Designing a minibinder for holo-[acyl-carrier-protein] synthase

The target is bacterial holo-[acyl-carrier-protein] synthase.

Target sequence: MRVGCDIIAISRIEKIHSRHGKNFLDKFLNPKEQILIKNPATLAGLWAAKEAASKALGVGICELCSFFDIEISKDEKNAPKLKYSQKITKDFNITQTSLSISHDNGFAIAIVAVV

Starting binder: QLTKSQKKVLSIYKKFKKKVEKDPNLSDKQAAKIIKKLVKALKKAFKGEDAIFVPEYKKGSYEATLFYGDEQHTITIYKKDGKFEFKRESEQ

Predicted structure:
Amino acid sequence: MRVGCDIIAISRIEKIHSRHGKNFLDKFLNPKEQILIKNPATLAGLWAAKEAASKALGVGICELCSFFDIEISKDEKNAPKLKYSQKITKDFNITQTSLSISHDNGFAIAIVAVV
Amino acid sequence: QLTKSQKKVLSIYKKFKKKVEKDPNLSDKQAAKIIKKLVKALKKAFKGEDAIFVPEYKKGSYEATLFYGDEQHTITIYKKDGKFEFKRESEQ
Repeated sequence: MRVGCDIIAISRIEKIHSRHGKNFLDKFLNPKEQILIKNPATLAGLWAAKEAASKALGVGICELCSFFDIEISKDEKNAPKLKYSQKITKDFNITQTSLSISHDNGFAIAIVAVV
Repeated sequence: QLTKSQKKVLSIYKKFKKKVEKDPNLSDKQAAKIIKKLVKALKKAFKGEDAIFVPEYKKGSYEATLFYGDEQHTITIYKKDGKFEFKRESEQ
């Protein structure tokens, strides 16, 4: 089992999003993921989730794992789900993924487990 | 007139541009490593500030985007005519 974690101040993400809008979002989220944004905390959670997912592989965001190798969605119960690209799934022998996102006191935290 | 933040970005850009220009046979892996090191240098220069760094890695075009206040800086190492070149774009 491999685990990655990331924490970020919601205000950091909020300030950049308010000033740059879609230009910022397009750098790390596809259109389906952008629909998930309901408030600054949700957006900060998506950032933390992608960072945590890359760390779970032991590499971080780099030439081996880009933001667009990681897709965040919601299941029918509105729980966050994470999927790696087929390239990453194959290269890292991934069989299962789990994602949890929490917000408290101005911070968003995400934890990703990979088997 | 360049802001203090724009001067920081330009200084770091020029430093890494020299590394790219000195190596006529840079590989994609080396180019990606240069962008990774550049992102690290930018993070150090903007430590304690509300800056966000978004790298993107594609074969033949490796970039780092810095968002800081109203500023957007994109630094790219890209392949042109068989050689990697280094460019910077800035918006406000």

Every structure here is a computed model of the two proteins together, and every outcome is a prediction rather than a measurement.

1. Problem: What do Val54→Ala and Lys58→Glu in the binder's first strand do alongside Gln72→Glu in its third? Solution: The design ranks worse and is set aside. Val54 lies against the target's Lys27, Trp47 and Phe67, while the smaller alanine reaches only Lys27. Glu72 gains a hydrogen bond to target Asn23, and position 58 makes no lasting contact either way. With three changes at once, none can be singled out.

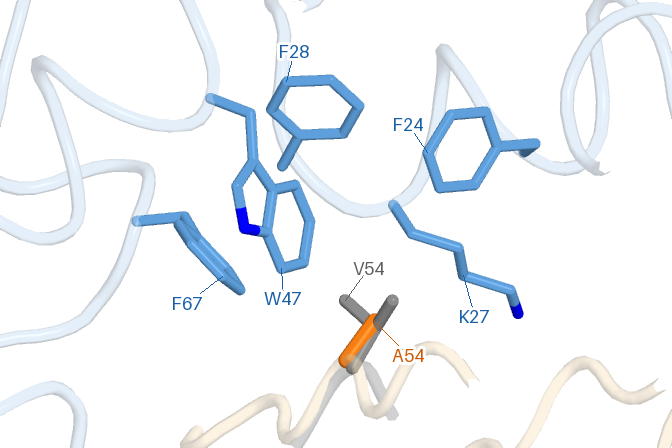
Val54→Ala near target Lys27, Trp47 and Phe67, with the old side chain in gray, the new one in orange and target residues in blue. Dashes in these pictures mark polar contacts in a single prediction; the description keeps to bonds found in a majority of the models.

2. Problem: What happens with Gly69→Lys in a binder loop? Solution: The ranking is about the same, so the starting design stays. Both residues hydrogen-bond to target His20 through the backbone, which probably explains why a side chain can be added here. Binder Asp50 also picks up a contact with target Arg12.

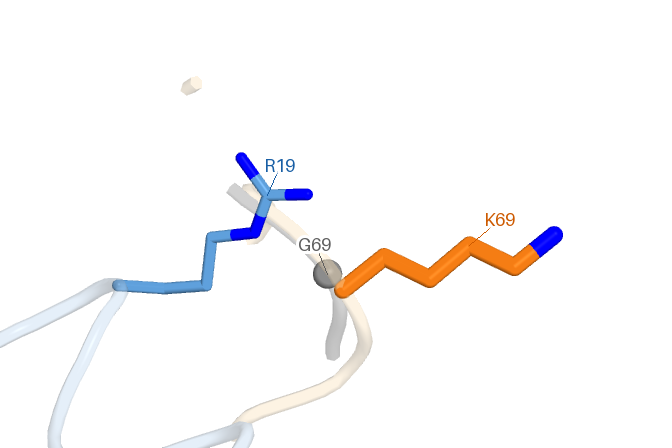
Gly69→Lys beside target Arg19.

3. Problem: How does the binder fare with Ala51→Val in a loop, plus Ile52→Gln and Tyr57→Phe in the first strand? Solution: It ranks worse. Val51 keeps the backbone hydrogen bond to target Arg12, and Phe57 stays against target Cys62 and Glu63. Ile52 sits among the target's Ile16, Phe24 and Trp47, whereas glutamine gives up Phe24 and hydrogen-bonds to Arg12. A polar amide in this greasy patch is a plausible cost, though it is not tested alone.

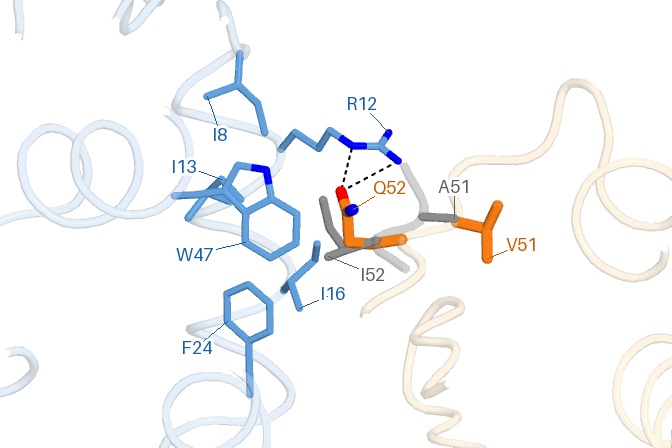
Ile52→Gln and Ala51→Val with target Arg12, Ile16, Phe24 and Trp47.

4. Problem: What comes of two loop mutations, Ala51→Lys and Asp70→His? Solution: This pair ranks far worse. Lys51 retains the backbone bond to target Arg12. His70 rests against target Arg19 without aspartate's salt bridge, and binder Asp50 pairs with that arginine instead. Adding a positive charge and removing a negative one may suit this arginine-bearing helix poorly.

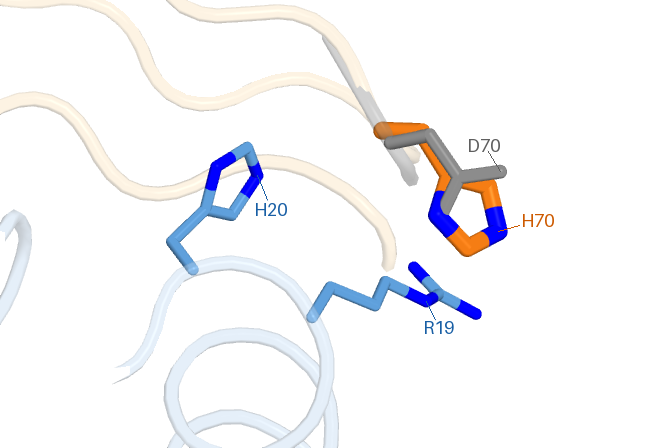
Asp70→His next to target Arg19 and His20.

5. Problem: Where do Tyr57→Arg in the first strand and Gly69→Tyr in a loop leave the design? Solution: It ranks worse than the start. The Tyr57 ring lies along target Cys62 and Glu63, but arginine only grazes Glu63 and Ser66. Tyr69 keeps the backbone bond to target His20 and leans on Arg19, which loses its salt bridge to binder Asp70. Either mutation could be responsible.

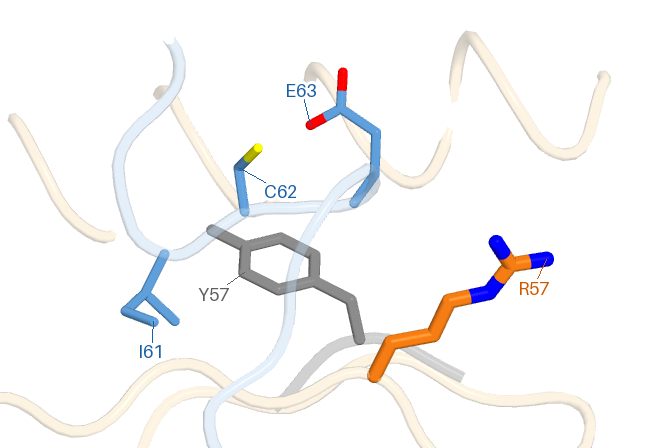
Tyr57→Arg by target Ile61, Cys62 and Glu63.

6. Problem: What follows from Asp50→Ala in a loop and Phe67→Gly in the second strand? Solution: The variant ranks far worse, and the model cannot place it reliably on the target. In the starting design, Asp50 forms a salt bridge with target Lys15, and binder Phe67 nestles among target Ile16, His20, Phe24 and Lys27. Glycine leaves nothing to fill that space and tends to weaken strands, making it the likelier cause.

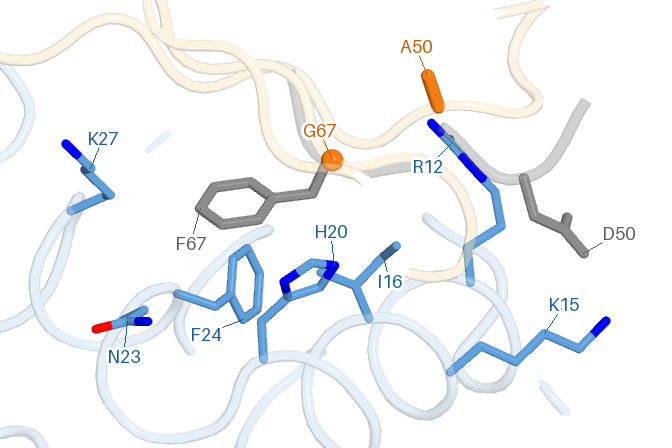
Phe67→Gly and Asp50→Ala, overlaid on the earlier design's pose, with target Lys15, Ile16, His20, Phe24 and Lys27.

7. Problem: What does Lys36→Ser do in the binder's second helix? Solution: It ranks better and becomes the best design so far. Lysine only brushes target Cys62 and Glu63, while serine hydrogen-bonds to both the backbone and side chain of that glutamate. A short hydroxyl seems to fit this loop more precisely than a long, flexible amine. Binder Tyr57 also gains target Ser66, although Ala32 loses its hold on target Glu63 and Asp50 its bridge to target Lys15.

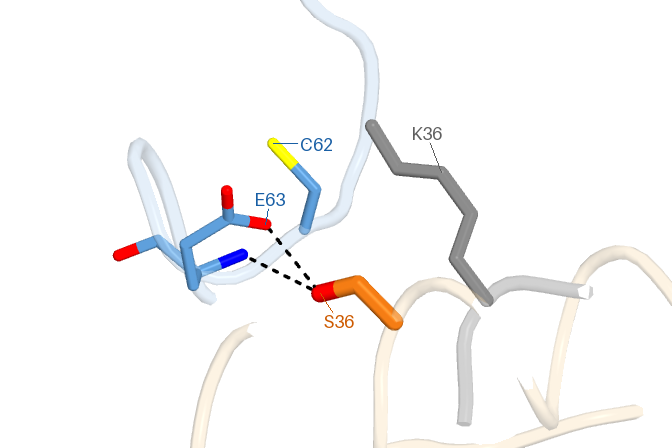
Lys36→Ser facing target Cys62 and Glu63.

8. Problem: With Ser36 carried forward, what is the effect of Pro55→Ile in the first strand? Solution: The result ranks far worse. Proline fits against target Ile61 and Phe67, and isoleucine hardly reaches either. Both residues are nonpolar, so shape is the likely issue: a bulkier, branched side chain may not seat where the compact ring does.

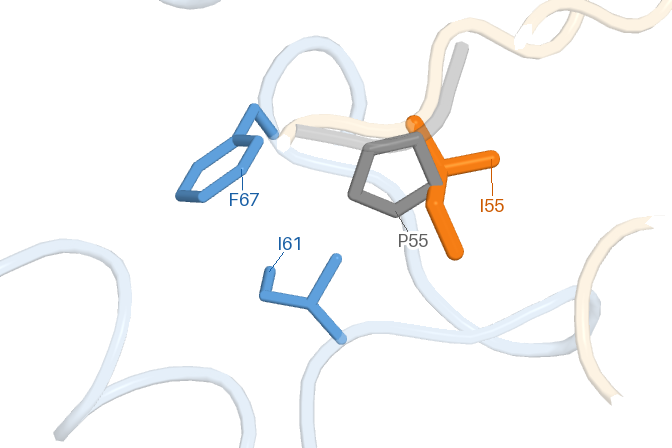
Pro55→Ile with target Ile61 and Phe67.

9. Problem: How do Ala32→Gln in the second helix, Glu56→Asp in the first strand and Asp70→Tyr in a loop work together? Solution: Together they rank far worse. Gln32 gains contact with target Glu63, while Asp56 only skims target Phe68. Tyr70 lies against target Arg19 without a salt bridge, and binder Asp50 switches from target Arg12 to Arg19. Ser36 also loses its bond to the backbone of target Glu63, so several explanations remain open.

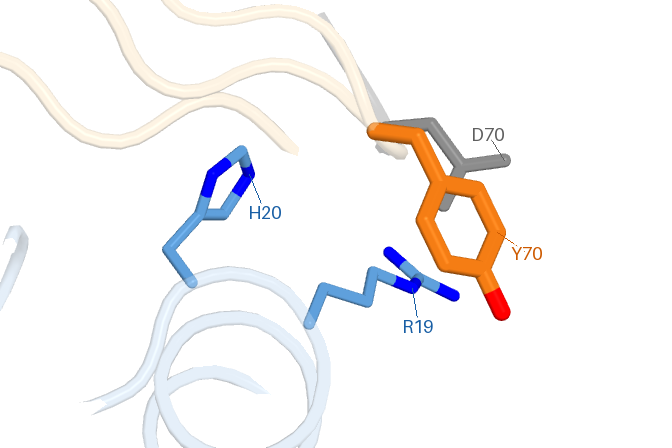
Asp70→Tyr beside target Arg19 and His20.

10. Problem: What about Lys33→Arg in the second helix, Glu56→Val in the first strand and Phe86→Ile in the fourth? Solution: The trio ranks better, and all three join the best design so far. Arg33 touches target Glu63 as lysine did, and position 86 has no stable contact before or after. Val56 settles against target Lys27, which glutamate only grazed. Valine suits strands and can cover a lysine's hydrocarbon stem, but the credit belongs to the set.

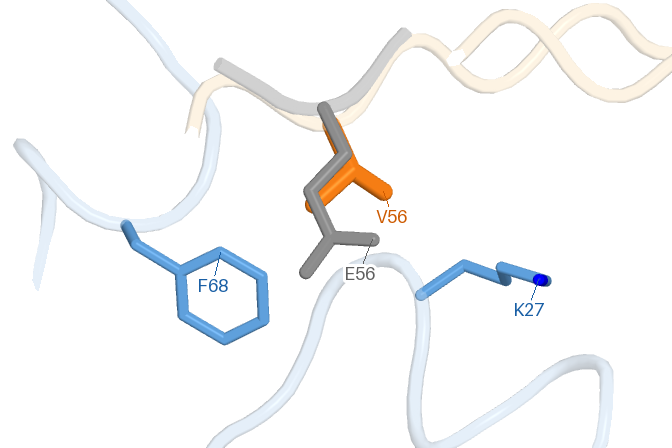
Glu56→Val near target Lys27 and Phe68.

11. Problem: What happens when the binder's own Glu63, in its second strand, undergoes Glu63→Met? Solution: The ranking hardly moves, and the mutation is not kept. The salt bridge to target Lys27 gives way to a glancing contact. That charge pair apparently contributes little, as is common when water competes for both partners.

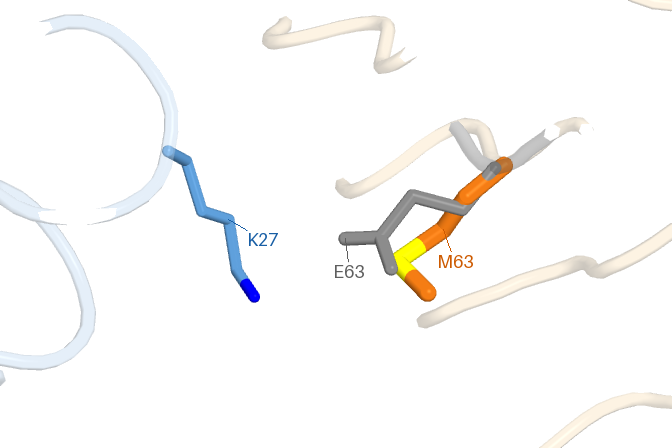
Binder Glu63→Met with target Lys27.

12. Problem: How does the binder respond to Glu63→Gln and Phe67→Met in the second strand, with Glu71→Pro in the third? Solution: It ranks worse. Gln63 loses the bridge to target Lys27, which round 11 suggests is affordable. Met67 still meets target Ile16, His20, Phe24 and Lys27, while Pro71 gives up a faint contact with His20. The contacts explain little here, though losing a rigid ring or putting proline in a strand could matter.

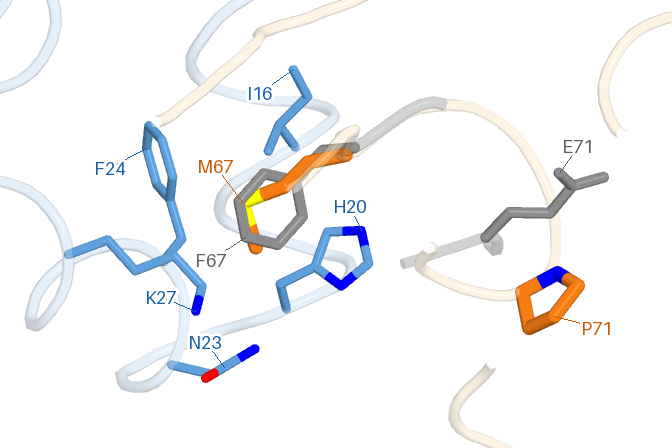
Binder Phe67→Met and Glu71→Pro with target Ile16, His20, Phe24 and Lys27.

13. Problem: What do the first-strand neighbors Phe53→Ile and Val54→Ala do as a pair? Solution: They rank better, and both are carried forward. Position 53 only brushes target Trp47 either way. Ala54 holds target Lys27 and Trp47 but releases target Phe67, which binder Pro55 now contacts. The same alanine appears in the worse-ranked design of round 1, so its value may depend on context, or the gain may come from Ile53.

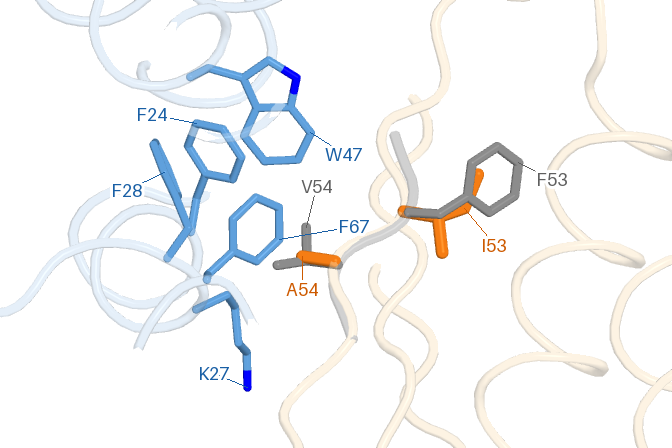
Val54→Ala and Phe53→Ile near target Phe24, Lys27, Trp47 and Phe67.

14. Problem: What is the effect of the loop mutation Asp70→Val on its own? Solution: The design ranks about the same, and aspartate stays. Valine drops the salt bridge to target Arg19 and only skims that residue and His20. Losing this bridge is therefore unlikely to explain rounds 4 and 9 by itself. The bulk of histidine and tyrosine, or the accompanying mutations, may matter more.

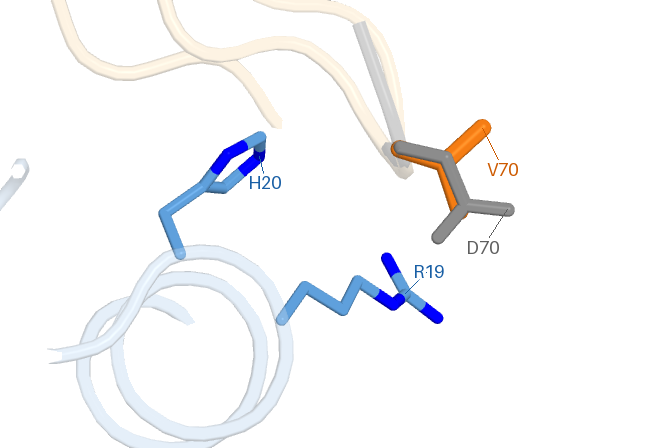
Asp70→Val next to target Arg19 and His20.

15. Problem: What results from Arg33→Tyr in the second helix and Pro55→Ser in the first strand? Solution: The ranking is essentially level, so neither is kept. Tyr33 maintains the contact with target Glu63, while Ser55 only lightly touches target Lys27, Ile61 and Phe67. Isoleucine also loosened the last two contacts yet fared far worse, which suggests that position 55 tolerates a small residue more readily than a bulky one.

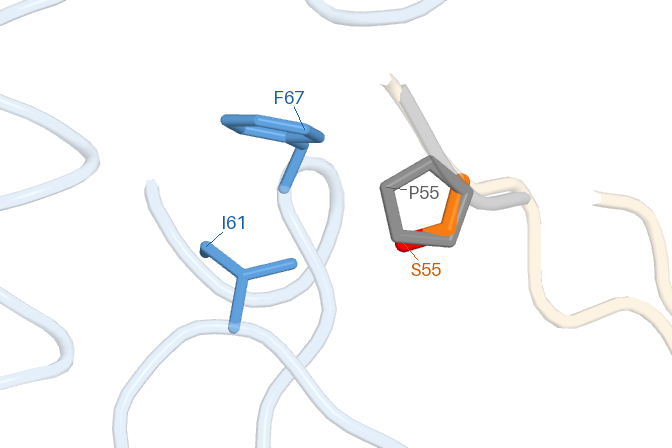
Pro55→Ser by target Ile61 and Phe67.

16. Problem: How do Ile52→Val and Pro55→Leu in the first strand combine with Gly69→Ala in a loop? Solution: The combination ranks far worse. Val52 retains target Ile16, Phe24 and Trp47, and Ala69 keeps the backbone bond to His20. Leu55 leaves target Ile61 and Phe67 for Cys62, while binder Tyr57 loses Cys62 and Ala54 trades target Trp47 for Phe67. Given round 8, bulk at position 55 is the leading suspect.

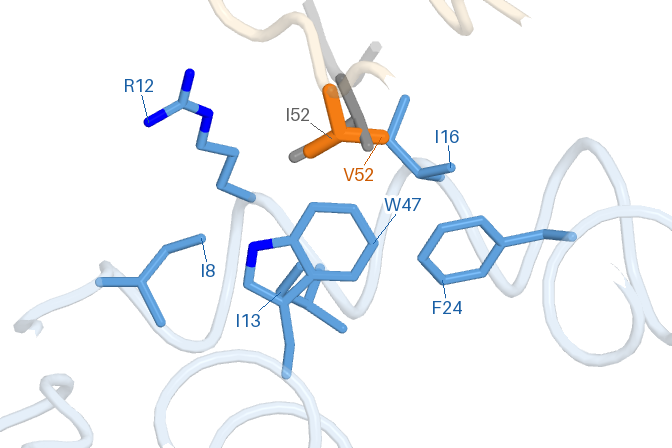
Ile52→Val among target Ile16, Phe24 and Trp47.

17. Problem: What happens with Glu49→Trp in a loop, Ala54→Trp in the first strand and Thr65→Trp in the second? Solution: This design ranks far worse. Trp49 gives up a faint touch on target Arg12. Trp54 spreads over target Ile16, Phe24, Trp47 and Phe67, and Trp65 adds target His20 to its contact with Lys27. New polar contacts form elsewhere, but binder Ile52 loses target Phe24 and Arg33 loses target Glu63. The large rings may be displacing side chains that already fit.

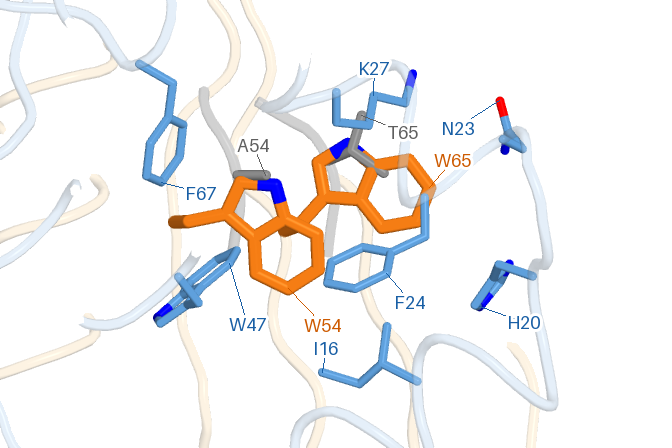
Ala54→Trp and Thr65→Trp with target Ile16, His20, Phe24, Lys27, Trp47 and Phe67.

18. Problem: What do Lys59→Pro in a binder loop and Glu63→Ser in the second strand change? Solution: They rank about the same and are not adopted. Position 59 makes no lasting contact in either form. Ser63 loses the salt bridge to target Lys27, and binder Asp50 loses its own to target Lys15, again suggesting that these pairs are dispensable.

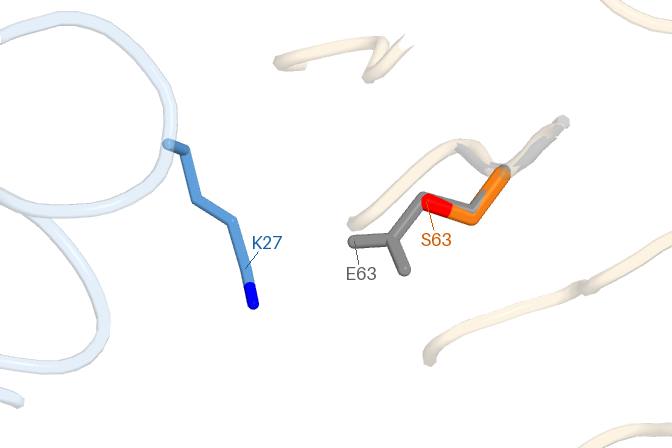
Binder Glu63→Ser with target Lys27.

19. Problem: How does the second strand take Glu63→Tyr together with Phe67→Ile? Solution: The pair ranks far worse. Tyr63 finds no stable partner, and Ile67 keeps target Ile16 and His20 but not Phe24 or Lys27. Binder Ile52, Ala54 and Val56 also lose target Phe24, Trp47 and Lys27, respectively. Since position 63 accepts methionine and serine, the missing phenylalanine ring is the more probable cause.

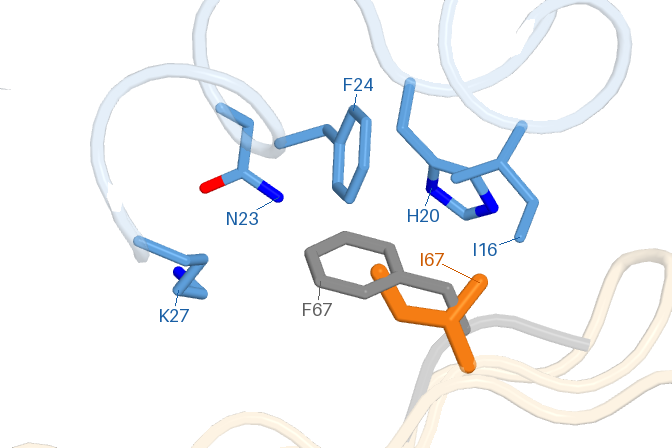
Binder Phe67→Ile with target Ile16, His20, Phe24 and Lys27.

The best design overall comes from round 13. It carries Lys33→Arg, Lys36→Ser, Phe53→Ile, Val54→Ala, Glu56→Val and Phe86→Ile, ranks far better than the start, and has a confidently predicted interface.

Final binder: QLTKSQKKVLSIYKKFKKKVEKDPNLSDKQAARIISKLVKALKKAFKGEDAIIAPVYKKGSYEATLFYGDEQHTITIYKKDGKFEIKRESEQ

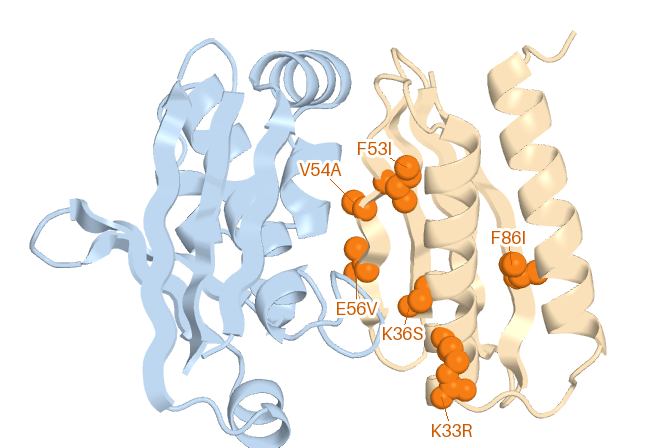
The final complex, with the target in pale blue, the binder in pale orange and side chains that differ from the start as orange spheres.

What does this target want from a binder? The predictions favor a close nonpolar fit over the target's Ile16, Phe24 and Trp47 and the stem of Lys27. Binder Ile52 and Phe67 carry this patch, with Ala54, Val56 and Thr65 alongside. Every design that replaces either central residue ranks worse, though always with other mutations present, so an aliphatic side chain at 52 and an aromatic ring at 67 are the safest choices.

At the target's loop from Ile61 to Ser66, the predictions favor a compact residue at binder position 55, an aromatic at 57, and serine at 36 to hydrogen-bond with target Glu63. That serine is the only gain traced to a single mutation. Binder positions 51 and 69 use their backbones to hold target Arg12 and His20, while the salt bridges from binder Asp50, Glu63 and Asp70 each look optional.

The predictions argue against isoleucine or leucine at binder position 55 and, less certainly, against a polar residue at 52, rings at 70 and tryptophans crowded into the interface. They favor side chains that fit the available space over larger ones that simply touch more of the target.